Biochemist: Which surface does this antibody Fv cover on its target, Enhancer of rudimentary homolog from Naegleria?

The target is: MSKGHSILLVQFEKSAQSRTYFDYESVSEMADGVCKLFERSLKKINSSKSKVQYSVADLHDWIDRLTDITCLTFKDAAYIPHDRDWIKKTVYNHLKKTVEKANKSNNNNN

The starting design is: VH: EVQLQQSGAELVRPGASVKLSCTASGFTFTSYYMHWVKQRPEQGLEWIGRIYPSTGILEYDPSFQGKATITADTSSNTAYLELSSLTSEDTAVYYCTRGIRYQGPVMEYWGQGTSVTVSS VL: DIQMTQSPASLSASVGETVTITCRASGNLFSYIAWYQQKQGKSPQLLVYNANILADGVPSRFSGSGSGTQYSLKINSLQPEDFGSYYCQHKVIGLAITFGGGTKLEVK

Folding the sequences together gives this model.
Amino acid sequence: MSKGHSILLVQFEKSAQSRTYFDYESVSEMADGVCKLFERSLKKINSSKSKVQYSVADLHDWIDRLTDITCLTFKDAAYIPHDRDWIKKTVYNHLKKTVEKANKSNNNNN
Amino acid sequence: EVQLQQSGAELVRPGASVKLSCTASGFTFTSYYMHWVKQRPEQGLEWIGRIYPSTGILEYDPSFQGKATITADTSSNTAYLELSSLTSEDTAVYYCTRGIRYQGPVMEYWGQGTSVTVSS
Amino acid sequence: DIQMTQSPASLSASVGETVTITCRASGNLFSYIAWYQQKQGKSPQLLVYNANILADGVPSRFSGSGSGTQYSLKINSLQPEDFGSYYCQHKVIGLAITFGGGTKLEVK
């Protein structure tokens, strides 16, 4: 098992049938996966086709509304559990890096 | 016990600035959004904005951008609201609140409020 | 932004009566609505969130209901401590947090 392999455990709704898991090769891929799940949820909410901008606070609100979320990361032959607060910080740091890279690309193309 | 202790009443002149404080205890300050809410005399509640203290993530109501500045000091577990270029419309009680955990942006605990009076 | 219309603006009722306060929005709230009580001279207190979930310690005579653009707070068998002001609040992802205009509940 490679270092940084991550298992994201999610329960979307009150029903236990909404429990599932996702696995990722790294923490960075897990963070991106959480963002993609949120973006899927946004499409359902905004099906009326109006433009909706969102903030990191909106993503945190969405994470907080999930019935359950936990991330296990592989380190030293074991999986280390991480709670919702760790996931929120990790996703924020991922988005911050992504925005910084996009801003550099846009400036260079101008 | 969760407590949000706000700073005392302020009497200020138009054009000045004021900085209100809200000291939190009884919970992990860095793990909750802290909100500020305005209530003018005989009027309803207006949301100003919020901060996530561990990261400094901010969100403001558009009508308070340029008027309000929200900050937090994680070493003293204190949130701040600074109001600039004060006018009579800024005369109000200002509440700090702690968001509910794991239930969305709902204001579970409220401070006692700070009265700000702007008079010439 | 979503406009909130809270009705009625004021309401007179007697102890023991049942009252209903309504919040109507200009767009779908997806049940992301909360209700607060504010007694005179006091800070607001959370009553209901996510449309129909009672906050801890709130008496069962309070209930929330609704969907889409219209939501209600119902108070069964009013008690003397229930008089005061009531506010609804929404947060839809991508929009600012907004409060309704309030309802003042007074003793008849």

Structural biologist: A mostly helical face that mixes hydrophobic and charged residues. H: and L: mark the binder's heavy and light chains, unprefixed residues are the target's, and numbering runs sequentially along each chain. Every structure and shift in binding here comes from computation, not measurement.

Biochemist: What happens with tyrosine in place of H:Arg50?

Structural biologist: The arginine forms a salt bridge with Asp61. This candidate greatly underperforms in silico, with no reliable binding geometry. Losing that charge pair is the likely cause.

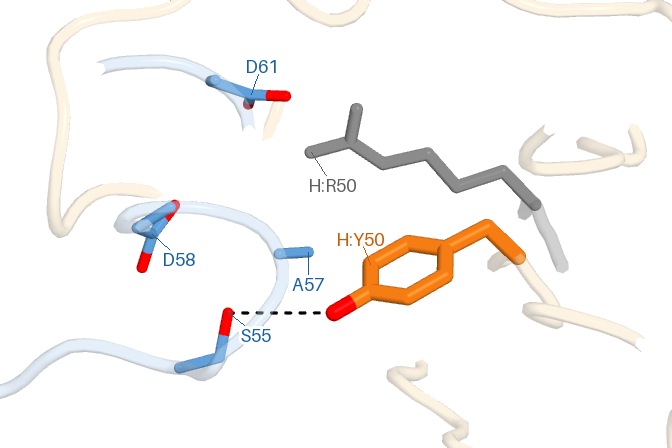
Tyrosine (orange) in place of H:Arg50 (gray), with target residues including Asp58 and Asp61 in blue. In every panel, a dashed line is a polar contact in that particular model; the text goes by what most predictions agree on, which may be fewer bonds.

Biochemist: And phenylalanine in place of H:Ile57, with leucine in place of L:Ile93?

Structural biologist: H:Ile57 rests against Val56 and Tyr92, and L:Ile93 against Phe38, Leu42 and Asp58. Predicted binding is reduced. Phenylalanine adds Ala57 and leucine adds Ile45 and Trp62, so the contacts don't explain the loss.

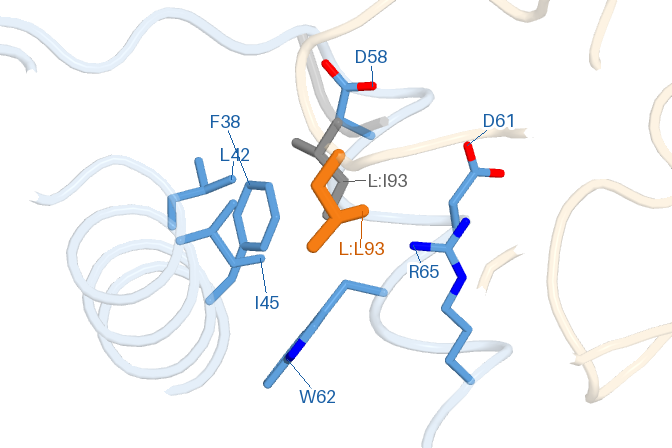
Leucine in place of L:Ile93, with Phe38, Leu42, Ile45 and Trp62.

Biochemist: What about phenylalanine in place of H:Ile57, with arginine in place of L:Ile93?

Structural biologist: Both isoleucines start with those same, largely hydrophobic neighbours. The predicted loss is large, and the complex cannot be modelled reliably. A charge beside Phe38 and Leu42 probably costs more than leucine does.

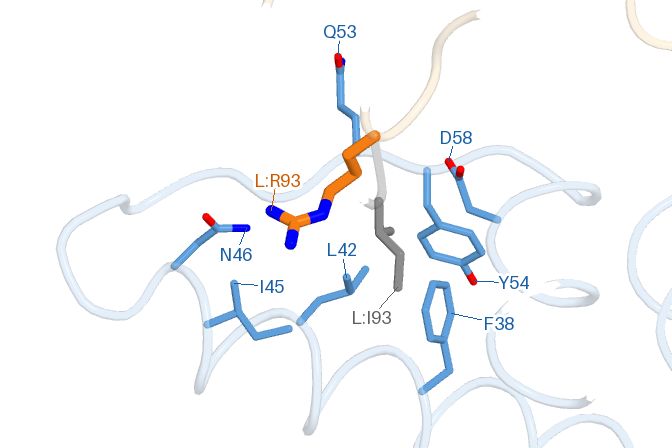
Arginine in place of L:Ile93, with Phe38, Leu42 and Asp58.

Biochemist: Arginine in place of H:Thr55, and leucine in place of L:Gly94?

Structural biologist: The threonine touches Tyr92, and the glycine backbone hydrogen-bonds to Asp58. The modelled interaction gets much weaker, leaving no trustworthy structure. Either larger side chain might crowd its site.

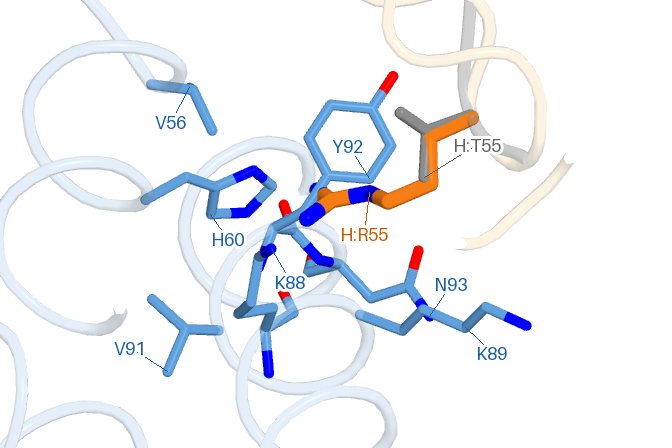
Arginine in place of H:Thr55, overlaid on the parent pose, with Lys89 and Tyr92.

Biochemist: How does leucine in place of H:Ile57 fare?

Structural biologist: Isoleucine meets Val56 and Tyr92. Leucine outperforms it in silico, so this becomes the parent sequence, the basis for further mutations. It keeps both neighbours and reaches Ala57, while H:Thr55 gains Lys89. Branching farther from the backbone may fit this patch better.

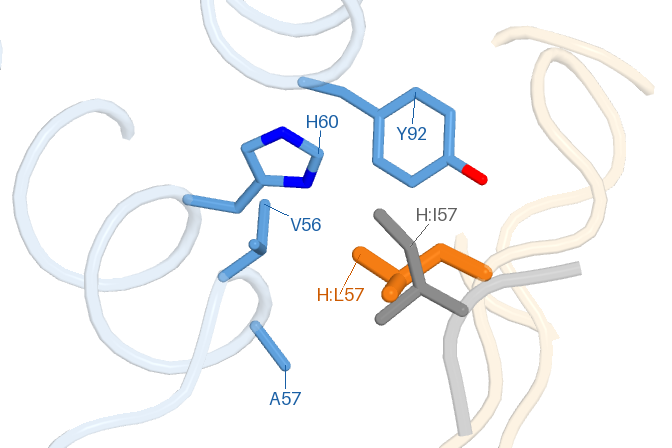
Leucine in place of H:Ile57, with Val56, Ala57 and Tyr92.

Biochemist: And asparagine in place of H:Tyr52, with proline in place of L:Phe30?

Structural biologist: The tyrosine lies against His60 and Lys88, the phenylalanine against Ile45. Predicted binding is improved, and both mutations join the parent sequence. Asparagine only grazes Lys88, and proline has no lasting contact. H:Leu57 gains His60, H:Tyr102 gains Asp64 and L:Tyr32 gains Asp61, while hydrogen bonds from H:Ser31 to Asp85 and H:Tyr33 to His60 disappear. The interface may be resettling, but neither mutation can be credited alone.

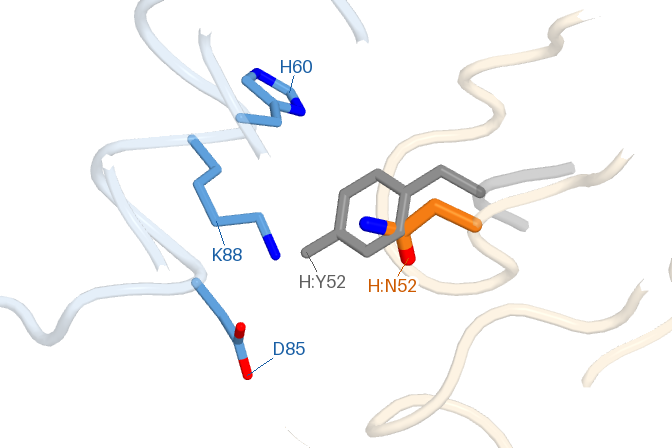
Asparagine in place of H:Tyr52, with His60, Asp85 and Lys88.

Biochemist: What of aspartate in place of H:Ser31, isoleucine in place of H:Leu57, lysine in place of H:Arg101 and glycine in place of H:Gln103?

Structural biologist: Serine has no stable partner, leucine touches Val56, Ala57, His60 and Tyr92, arginine pairs with Asp85, and glutamine brushes Arg65. There is a large predicted loss, without a dependable structure. Aspartate might repel Asp85, though any of the mutations could contribute.

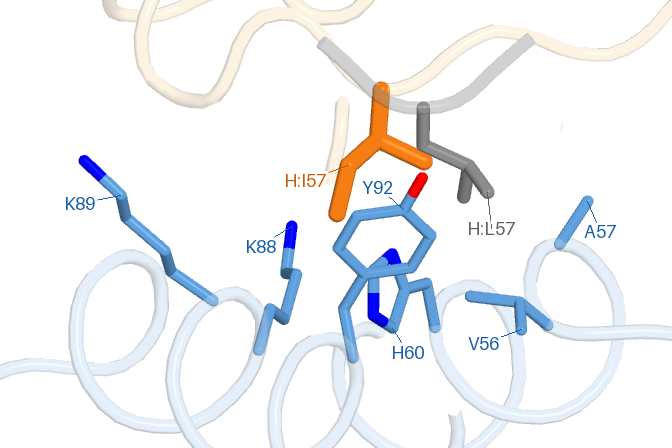
Isoleucine in place of H:Leu57, with Val56, His60 and Tyr92.

Biochemist: Threonine in place of L:Ile93?

Structural biologist: Isoleucine now sits against Leu42, Tyr54 and Asp58. Predicted binding is sharply reduced. Threonine loses Tyr54, and H:Leu57 loses His60, although H:Tyr33 regains its hydrogen bond. A hydroxyl probably suits this greasy patch poorly.

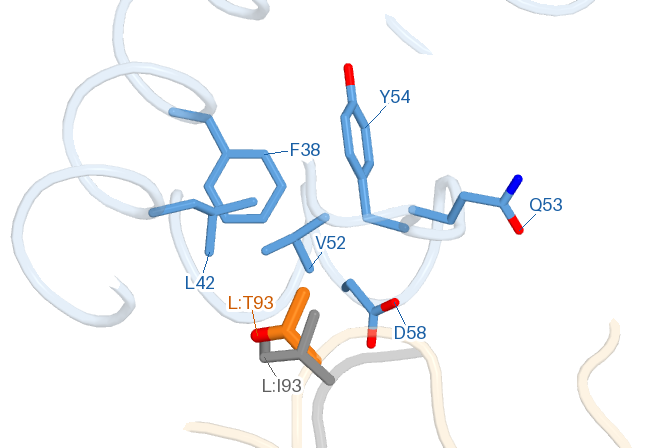
Threonine in place of L:Ile93, with Leu42, Tyr54 and Asp58.

Biochemist: How about tyrosine in place of H:Leu57?

Structural biologist: Leucine spans Val56, Ala57, His60 and Tyr92. The candidate underperforms in silico. Tyrosine keeps all but His60, with mixed gains and losses elsewhere. Its rigid ring may fit less snugly.

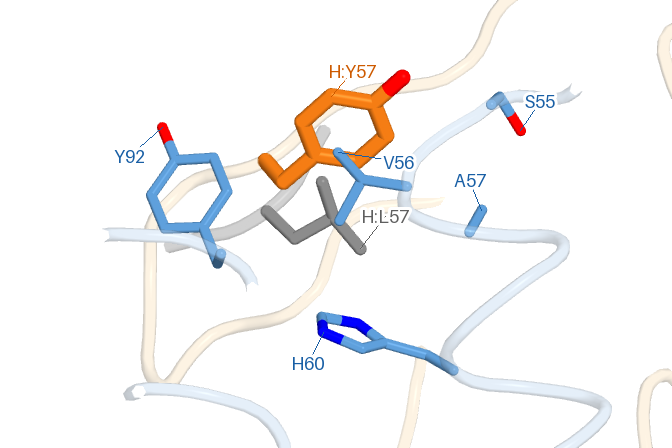
Tyrosine in place of H:Leu57, with Val56, Ala57, His60 and Tyr92.

Biochemist: And methionine in place of L:Tyr32, with tryptophan in place of L:Ile93?

Structural biologist: Tyrosine contacts Asp61 and Arg65, and isoleucine contacts Leu42, Tyr54 and Asp58. The modelled interaction gets far weaker. Methionine merely skims Arg65, while tryptophan trades Tyr54 for Phe38, Asp61 and Trp62. Lost tyrosine packing or tryptophan's bulk could be responsible.

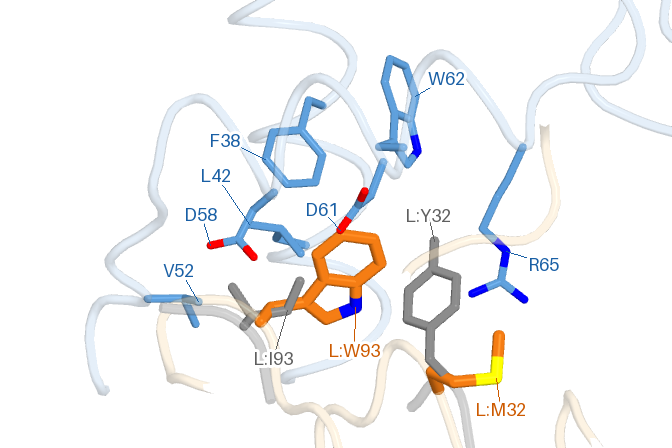
Tryptophan in place of L:Ile93 and methionine in place of L:Tyr32, with Leu42, Asp61, Trp62 and Arg65.

Biochemist: What does isoleucine in place of H:Leu57 do alone?

Structural biologist: Leucine again covers Val56, Ala57, His60 and Tyr92. The reversal brings a large predicted loss. Isoleucine misses Ala57 and His60, and L:Ile93 loses Tyr54. Since these side chains are isomers, shape is the likely explanation.

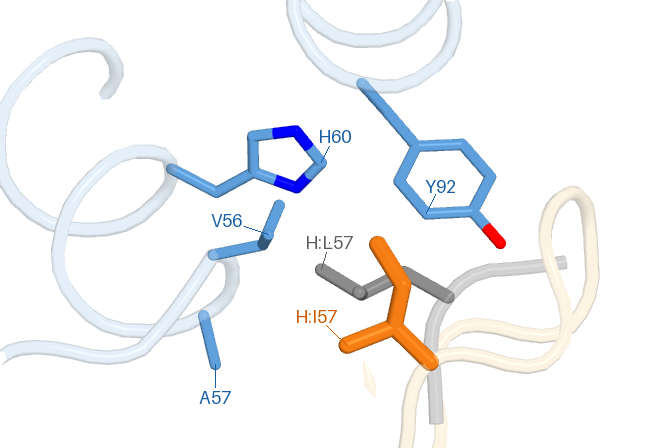
Isoleucine in place of H:Leu57, with Val56, Ala57, His60 and Tyr92.

Biochemist: Lysine in place of H:Leu57, and histidine in place of L:Tyr32?

Structural biologist: Leucine occupies that same patch, and tyrosine lies along Asp61 and Arg65. The candidate underperforms badly in silico, and its placement is uncertain. Charge beside Val56 may be unfavorable, but the smaller ring could matter too.

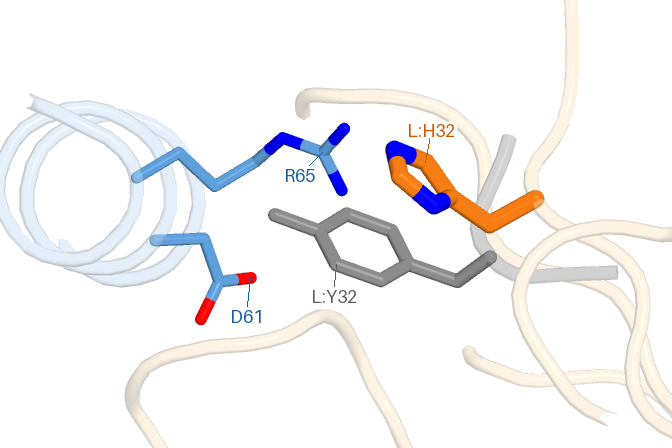
Histidine in place of L:Tyr32, overlaid on the parent pose, with Asp61 and Arg65.

Biochemist: What about tryptophan in place of H:Tyr33, tyrosine in place of H:Asn52, arginine in place of H:Tyr102 and valine in place of L:Ile93?

Structural biologist: H:Tyr33 only brushes Ala57, His60, Asp61 and Asp64, and H:Asn52 grazes Lys88. H:Tyr102 meets Asp64 and Arg84, and L:Ile93 meets Leu42, Tyr54 and Asp58. The result is a predicted gain, and all four enter the parent sequence.

Tryptophan presses against Ala57 and His60, hydrogen-bonding to the latter. Tyrosine touches His60 and hydrogen-bonds to Lys88. Arginine hydrogen-bonds to the backbone of Asp64 and Leu66, despite the like charge of nearby Arg84. Valine keeps isoleucine's partners, and H:Leu57 loses Ala57. The new hydrogen bonds plausibly help, but no mutation is isolated here.

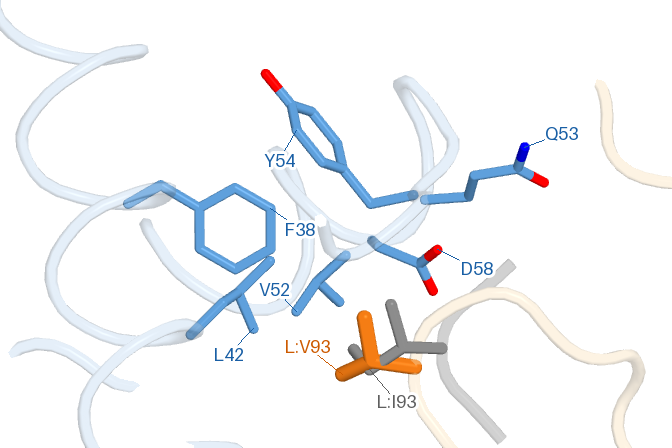
Valine in place of L:Ile93, with Leu42, Tyr54 and Asp58.

Biochemist: And histidine in place of H:Tyr52, methionine in place of H:Leu57, isoleucine in place of H:Arg101 and asparagine in place of L:Tyr32?

Structural biologist: H:Tyr52 engages His60 and Lys88, leucine touches Val56, His60 and Tyr92, arginine pairs with Asp85, and L:Tyr32 meets Arg65. The modelled interaction gets weaker. Histidine retains only His60, methionine adds Ala57, and isoleucine and asparagine find no stable partners. The lost salt bridge and other contacts probably outweigh any added packing.

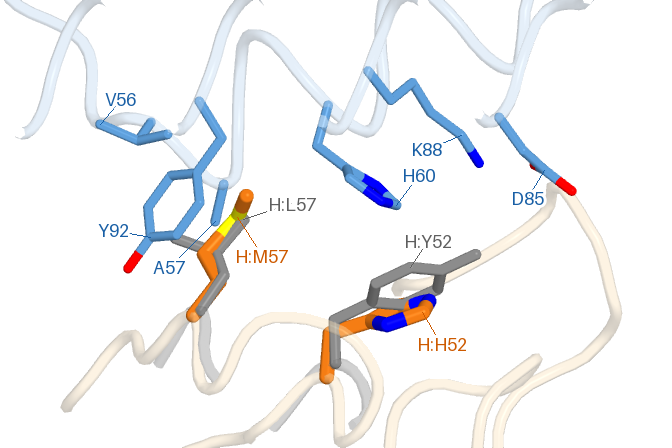
Methionine in place of H:Leu57 and histidine in place of H:Tyr52, with His60, Lys88 and Tyr92.

Biochemist: Isoleucine in place of L:Val93?

Structural biologist: Valine touches Leu42, Tyr54 and Asp58. Predicted binding is essentially unchanged, so valine stays. Isoleucine has the same partners, and L:Tyr32 gains a hydrogen bond to Arg65. This suggests that the gain accompanying valine comes from the heavy-chain mutations.

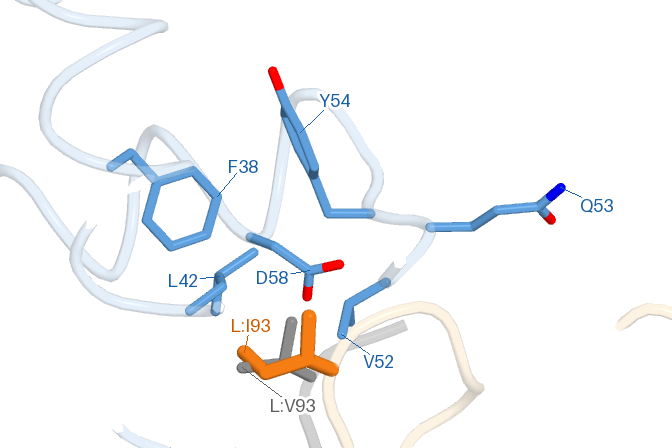
Isoleucine in place of L:Val93, with Leu42, Tyr54 and Asp58.

Biochemist: What of tyrosine in place of H:Trp33, isoleucine in place of H:Leu57, tyrosine in place of H:Arg102 and serine in place of L:Ala96?

Structural biologist: Tryptophan engages Ala57 and His60; leucine, Val56, His60 and Tyr92; arginine, Asp64, Leu66 and Arg84. Alanine has no persistent contact. Predicted binding is greatly reduced. H:Tyr33 preserves tryptophan's contacts and serine stays unengaged, but isoleucine loses His60 and H:Tyr102 keeps only Arg84. Isoleucine is a likely contributor, given its effect alone, and the missing backbone hydrogen bonds may add to it.

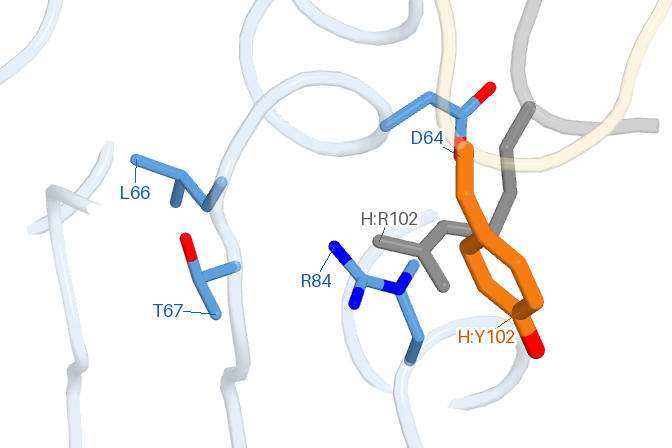
Tyrosine in place of H:Arg102, with Asp64, Leu66 and Arg84.

Biochemist: Which design comes out best overall?

Structural biologist: The one that differs from the start by H:Trp33, H:Leu57, H:Arg102, L:Pro30 and L:Val93. It far outperforms the starting design in silico, with a confidently modelled interface.

Its sequence is: VH: EVQLQQSGAELVRPGASVKLSCTASGFTFTSYWMHWVKQRPEQGLEWIGRIYPSTGLLEYDPSFQGKATITADTSSNTAYLELSSLTSEDTAVYYCTRGIRRQGPVMEYWGQGTSVTVSS VL: DIQMTQSPASLSASVGETVTITCRASGNLPSYIAWYQQKQGKSPQLLVYNANILADGVPSRFSGSGSGTQYSLKINSLQPEDFGSYYCQHKVVGLAITFGGGTKLEVK

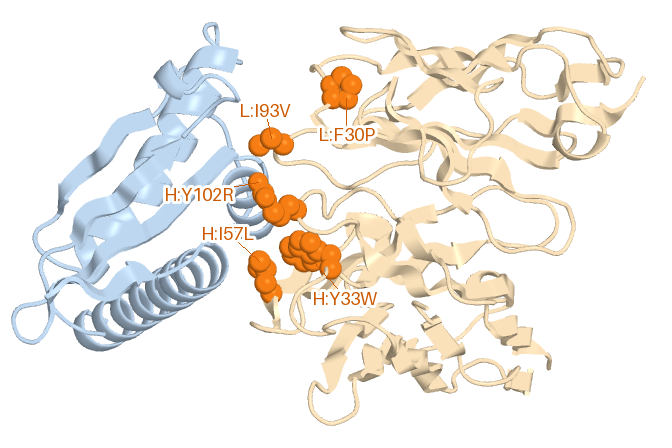
The final complex, with the target pale blue, the binder pale orange and side chains that differ from the start as orange spheres.

Biochemist: So what does this target want from a binder?

Structural biologist: The predictions favor well-shaped aliphatic side chains at two sites: leucine at H:57 against Val56, His60 and Tyr92, and valine or isoleucine at L:93 against Leu42 and Tyr54. They also favor positive partners for the aspartates, most clearly H:Arg50 for Asp61. H:Arg101 pairs with Asp85 and L:Lys91 with Asp58, though neither is mutated alone.

Support for aromatics at H:33 and H:52 around His60, arginine at H:102, tyrosine at L:32 and glycine at L:94 comes only from combined mutations. The predictions argue against isoleucine or tyrosine at H:57, polar or charged residues at L:93, and perhaps great bulk there. Touching more residues does not by itself improve predicted binding.